Improving a minibinder against the ribonuclease VapC

The target is ribonuclease VapC from Alphaproteobacteria: MIVVDTSALVAILQHEPSAPACQKILEHESRVLISAGTFVEAMIVSRRRGFASTMEQFLHASISEIVPVTAERALLVAEANAMWGKSIHPAGLNFGDCFAYATAKEFGCPLLYIGNDFSRTDVVSAIARV

The starting binder is: MDFRKEFLRFFYKYSEEKIKKLEEELGAKLTPEEKAKAINEIFDEILEEFFASRGFFSKKDRKF

This is the structural model for those sequences.
Amino acid sequence: MIVVDTSALVAILQHEPSAPACQKILEHESRVLISAGTFVEAMIVSRRRGFASTMEQFLHASISEIVPVTAERALLVAEANAMWGKSIHPAGLNFGDCFAYATAKEFGCPLLYIGNDFSRTDVVSAIARV
Amino acid sequence: MDFRKEFLRFFYKYSEEKIKKLEEELGAKLTPEEKAKAINEIFDEILEEFFASRGFFSKKDRKF
């Protein structure tokens, strides 16, 4: 079971060098979760870059579950910002990052992400190092 | 059957084959940006081919 961050979805759809690793992990995992907050971020990013229709269709075909943002989950997202957020911690999580982080922590599973956005947090990366 | 896993395998294979054919036609490698544009232009075709092969022709029509 894994949670997906926007960075992995963009990497796949834009054929970045990390795309094969992301696709392999998505294929291997039996349950792939995305926060509804992360879903919103992915749609905004892809619309700005001109591939929103592709992103939406890929999300519906490639993920197992959209995790709704309830009032209780909203508090967990806010706590993630208080702990790791920009201007608070060197990890510097932005607003969208906090949804992905909080969801991975709630479900006790790895987060699929690209780059260094979460590397200074305690979240487990879904991408194997070796 | 897990259509999610089958779709991911199909998407990856179809995308690679399409890019390979374009590179052969051009006689040059595509940049990452050019690859992404090519795949975006055919994404509806990828979905249509995947669901048609499984007898699901209405899934694409109902995306909207």

All structures and changes in binding described here come from computation, not from measurement.

1. P to S at position 32, in the binder's second helix, is predicted to be tolerated. Serine is more flexible and polar than proline, but neither version settles reliably on the target, so there are no contacts to compare. The starting sequence remains the working design.

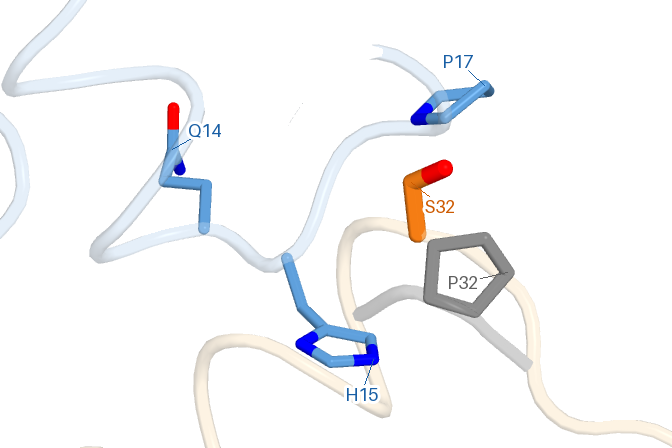
P to S at position 32 near target Q14, H15 and P17, with the old side chain in gray, the new one in orange and target residues in blue. Dashes in these pictures mark polar contacts in a single prediction; the discussion ignores those that don't recur across predictions.

2. N to D at position 40, also in the second helix, brings no predicted change. The side chain keeps its shape and takes on a negative charge, while the binder's placement stays uncertain. N40 is retained.

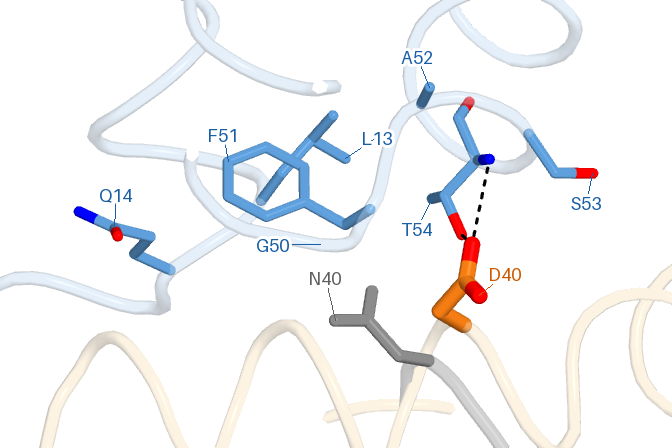
N to D at position 40, with target L13, Q14 and G50 through T54.

3. L to I at position 47 is expected to leave affinity about the same. This swaps one hydrophobic isomer for another late in the second helix, and still no dependable binding mode emerges. The working design keeps leucine.

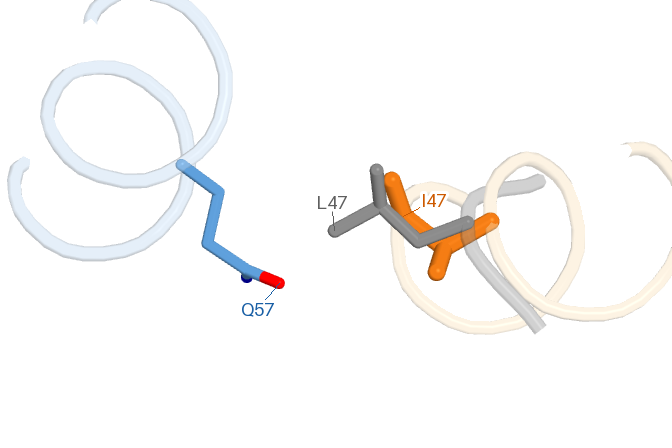
L to I at position 47, with target Q57.

4. K to R at position 35, in the second helix, is predicted to be neutral. The lysine version has no reliable placement, whereas arginine is modelled against target H15, hydrogen bonding to its backbone. A plausible contact does not by itself make a better design, and the substitution is dropped.

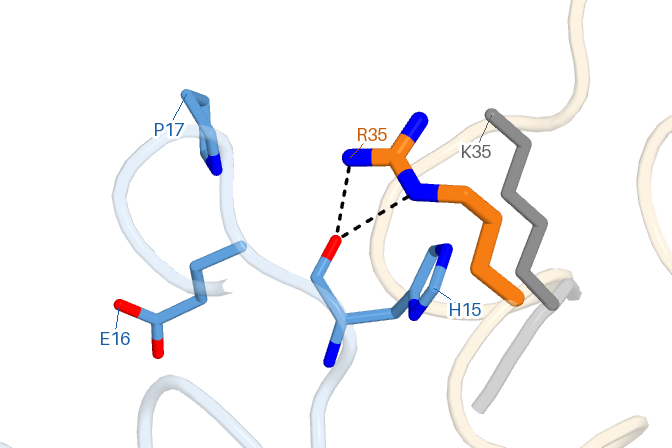
K to R at position 35, with target H15, E16 and P17.

5. R to L at position 4, in the first helix, gives a predicted loss. A long, charged hydrogen bond donor becomes a hydrocarbon side chain, but with both complexes uncertain, contacts cannot explain the result. R4 stays.

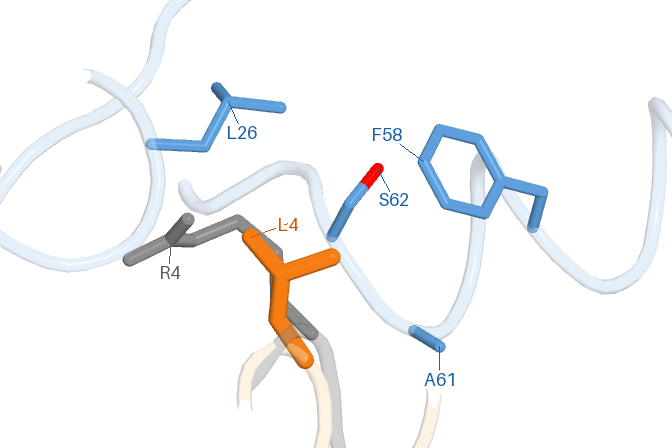
R to L at position 4, with the old binder laid onto the new pose and target L26, F58, A61 and S62 shown.

6. Y to W at position 12, in the first helix, is expected to enhance affinity. With tyrosine the binder has no well-defined position; with tryptophan it does, and the new ring lies against target H15, A19, P20 and Q23. The broader indole probably covers this patch, at the start of a target helix, well enough to anchor the binder. This becomes the working design.

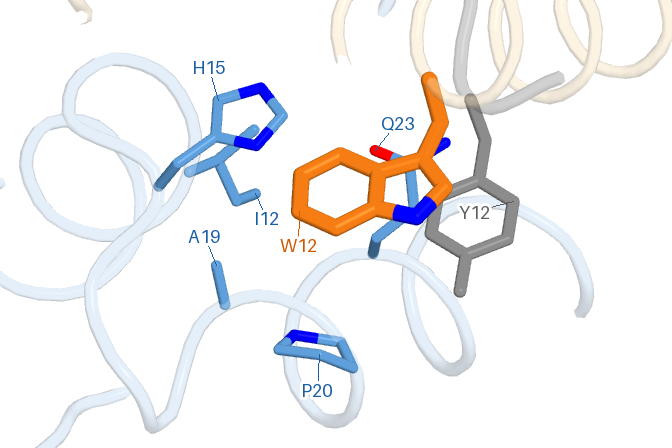
Y to W at position 12, with target I12, H15, A19, P20 and Q23.

7. K to Y at position 37, in the second helix, is predicted to be damaging. Lysine only grazes target R49 and G50, and tyrosine finds no lasting partner. The binder's terminal F64 also loses contact with target A61. The ring seems to add bulk where nothing receives it, though such light contacts explain little. K37 is kept.

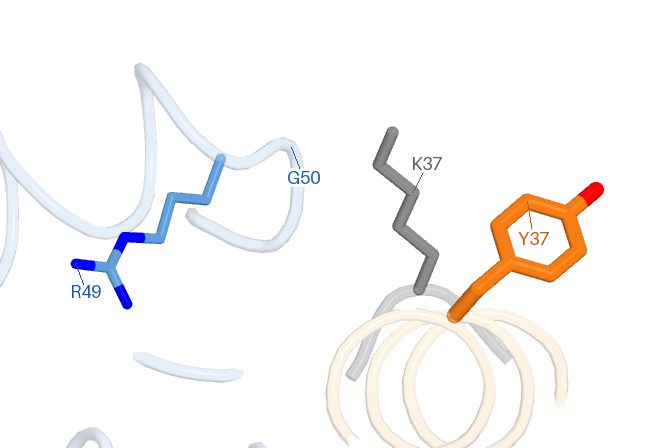
K to Y at position 37, with target R49 and G50.

8. P to S at position 32, now in the design carrying W12, again produces no predicted change. Proline rests against target Q14, while serine just brushes Q14 and E16. Weakening that contact costs little, which suggests a peripheral position. Proline stays.

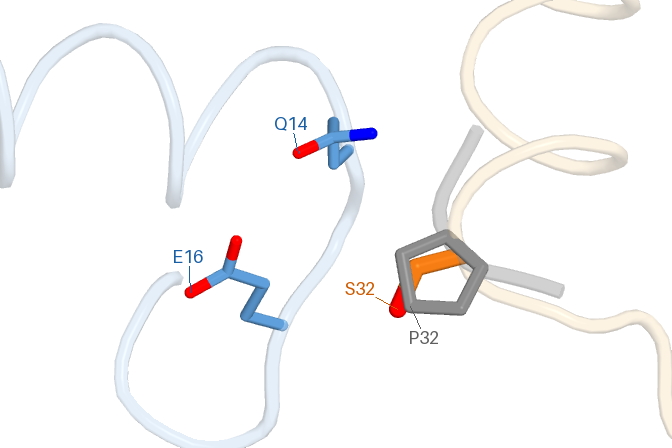
P to S at position 32, with target Q14 and E16.

9. K to R at position 5, in the first helix, is predicted to be tolerated. Both side chains lie against target E27, and arginine adds hydrogen bonds to the backbone of E27 and H28. Exposed bonds like these compete with water, which may be why they bring no clear benefit. The working design is unchanged.

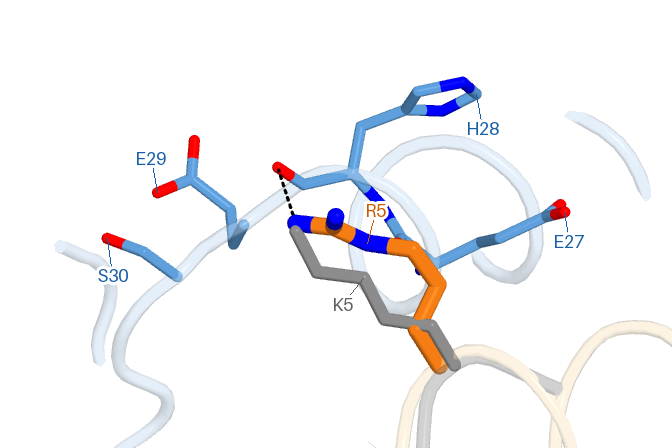
K to R at position 5, with target E27, H28, E29 and S30.

10. L to W at position 8, in the first helix, is expected to reduce affinity. Leucine nestles among target L26, E27, F58 and S62, and its backbone hydrogen bonds to Q23. Tryptophan contacts only F58 and A61. Nearby, binder F7, R9 and F11 lose their contacts with target A61, E27 and F58, respectively. New hydrogen bonds from binder K5 and N40 do not compensate. The ring is probably too large for the site and disturbs the seating of the helix, so L8 remains.

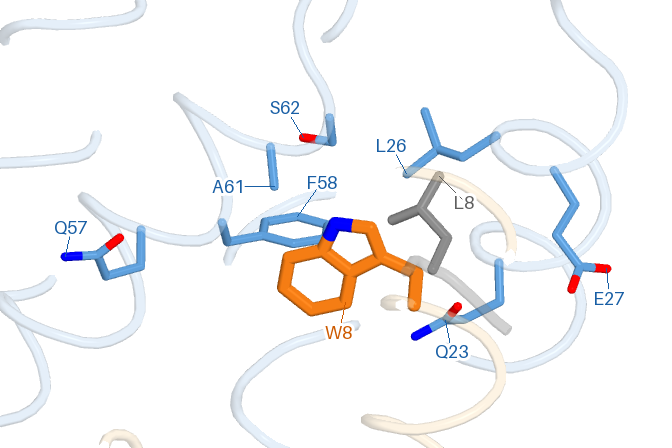
L to W at position 8, with target Q23, L26, E27, Q57, F58, A61 and S62.

11. F to M at position 43, in the second helix, yields a predicted gain. Both residues sit against target T54 and Q57, so the visible differences lie elsewhere: binder F11 now reaches T54, and binder N40 gains hydrogen bonds to the backbone of S53 and, through its own backbone, to T54. A slimmer, flexible side chain may let the helices settle more closely while keeping the contact nonpolar. M43 joins the working design.

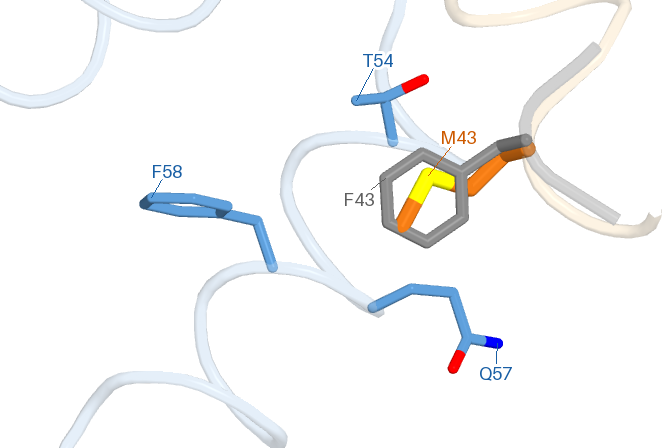
F to M at position 43, with target T54, Q57 and F58.

12. N to V at position 40 is expected to have little effect on affinity. Asparagine contacts target F51 and T54 and hydrogen bonds to S53 and T54; valine retains only the F51 contact. Binder F11 leaves T54, while binder K35 and I39 pick up target H15 and L13. The new packing may offset the lost bonds, which evidently are not essential in the model. N40 is retained.

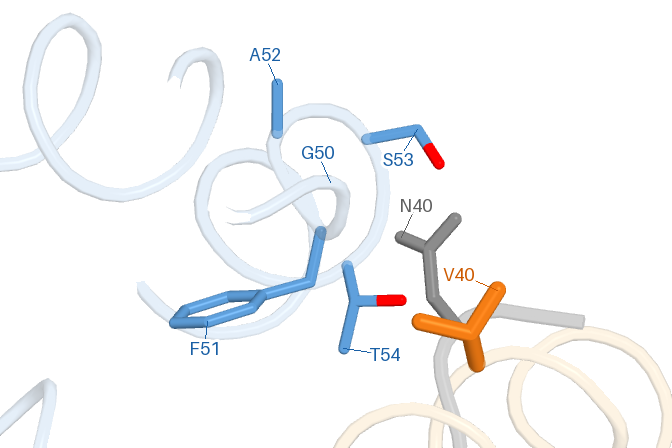
N to V at position 40, with target G50 through T54.

13. A to L at position 36, in the second helix, is predicted to be advantageous. Alanine touches target Q14 and F51, and leucine keeps both while extending to L13, probably filling hydrophobic space that a methyl group leaves open. Binder L8 and K35 also gain contacts with target Q23 and H15. Binder N40 trades its bonds to the S53 backbone and from its own backbone to T54 for one to the G50 backbone, and binder F11 loses touch with T54. L36 is carried forward.

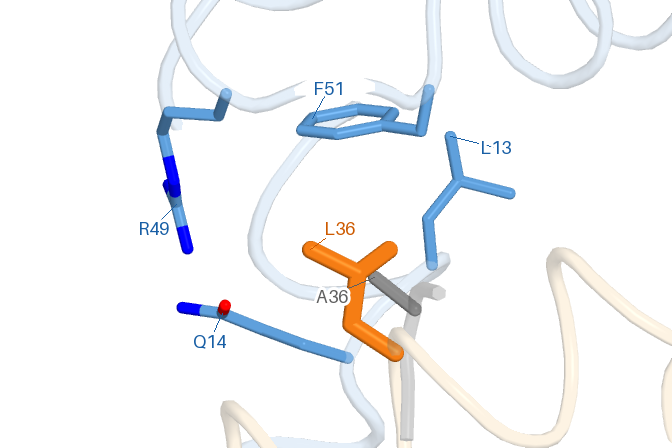
A to L at position 36, with target L13, Q14, R49 and F51.

14. E to A at position 16, in the first helix, shows neither a predicted gain nor a loss. Either residue only skims target H15, so the carboxylate appears to contribute little. A salt bridge forms elsewhere, between binder E33 and target R49, without changing the outcome. E16 stays.

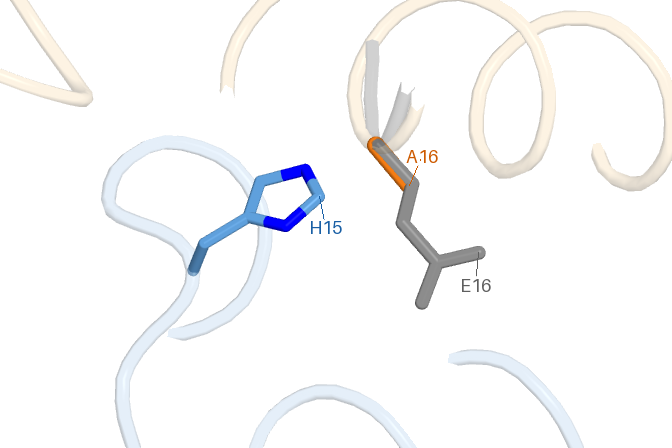
E to A at position 16, with target H15.

15. M to E at position 43 results in a predicted loss. In the working design, methionine lies against target T54, Q57 and F58. Glutamate turns toward S53 and T54, hydrogen bonding to both but abandoning Q57 and F58. Binder R4 also loses its bonds to the backbone of target L26 and E29, which binder K5 takes over, and shifts from target S62 to A61. The new bonds probably cannot repay the lost hydrophobic contact and the cost of partly burying a charge. M43 is kept.

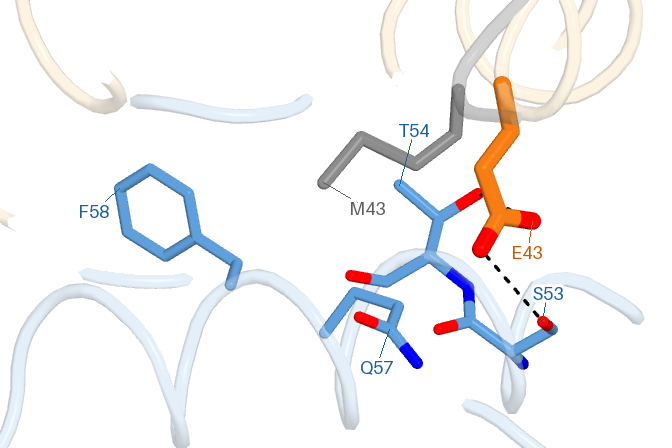
M to E at position 43, with target S53, T54, Q57 and F58.

16. P to Y at position 32 is predicted to be tolerated. Tyrosine extends the contact from target Q14 to E16 and P17, and binder I39 gains target L13 as binder K35 loses H15. With serine also neutral, this position seems to care little about side chain size. The substitution is not adopted.

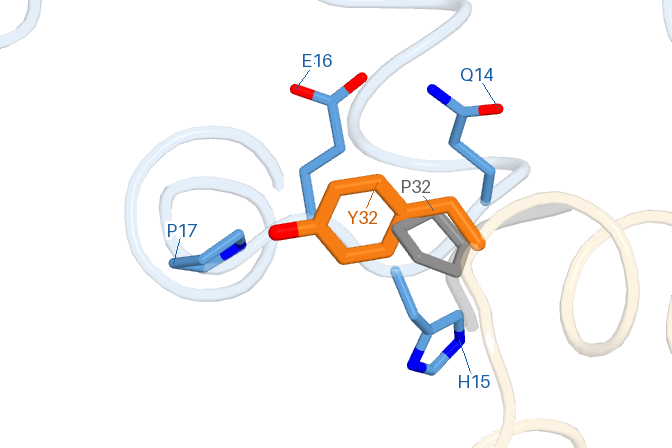
P to Y at position 32, with target Q14, H15, E16 and P17.

The best design combines Y to W at position 12, F to M at position 43 and A to L at position 36. It is predicted to bind far better than the start, with a confidently modelled interface. Its sequence is: MDFRKEFLRFFWKYSEEKIKKLEEELGAKLTPEEKLKAINEIMDEILEEFFASRGFFSKKDRKF

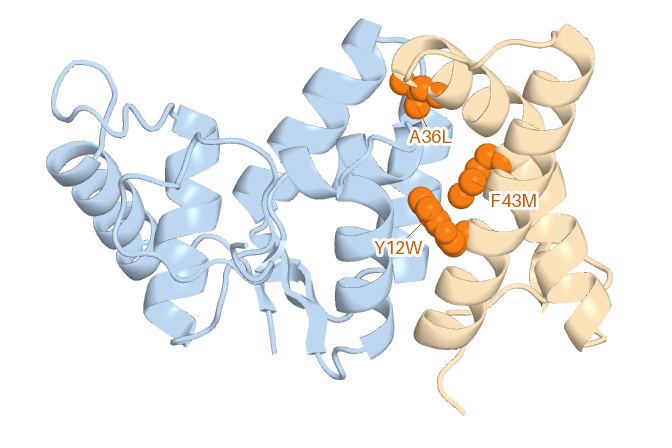
The whole final complex, with the target in pale blue, the binder in pale orange and the side chains that differ from the start as orange spheres.

For this target, the predictions favor two helices presenting nonpolar side chains sized to their sites. The first wants a broad aromatic ring at position 12, over target H15, A19, P20 and Q23, and a compact leucine at position 8, against L26 and F58. Binder F7 and F11 also contact F58, though neither was varied. Arginine is preferred to leucine at position 4; that comparison lacked a reliable complex, but in the final model R4 hydrogen bonds to the backbone of target L26, E29 and S62.

On the second helix, the predictions favor leucine at position 36, reaching target L13 and F51, and flexible, uncharged methionine at position 43, against T54, Q57 and F58. Positions 5, 16, 32 and 40 accept the alternatives tried without a predicted gain. The choices to avoid are tryptophan at position 8, tyrosine at position 37 and glutamate at position 43, along with the assumption that extra hydrogen bonds or a salt bridge will raise predicted affinity by themselves.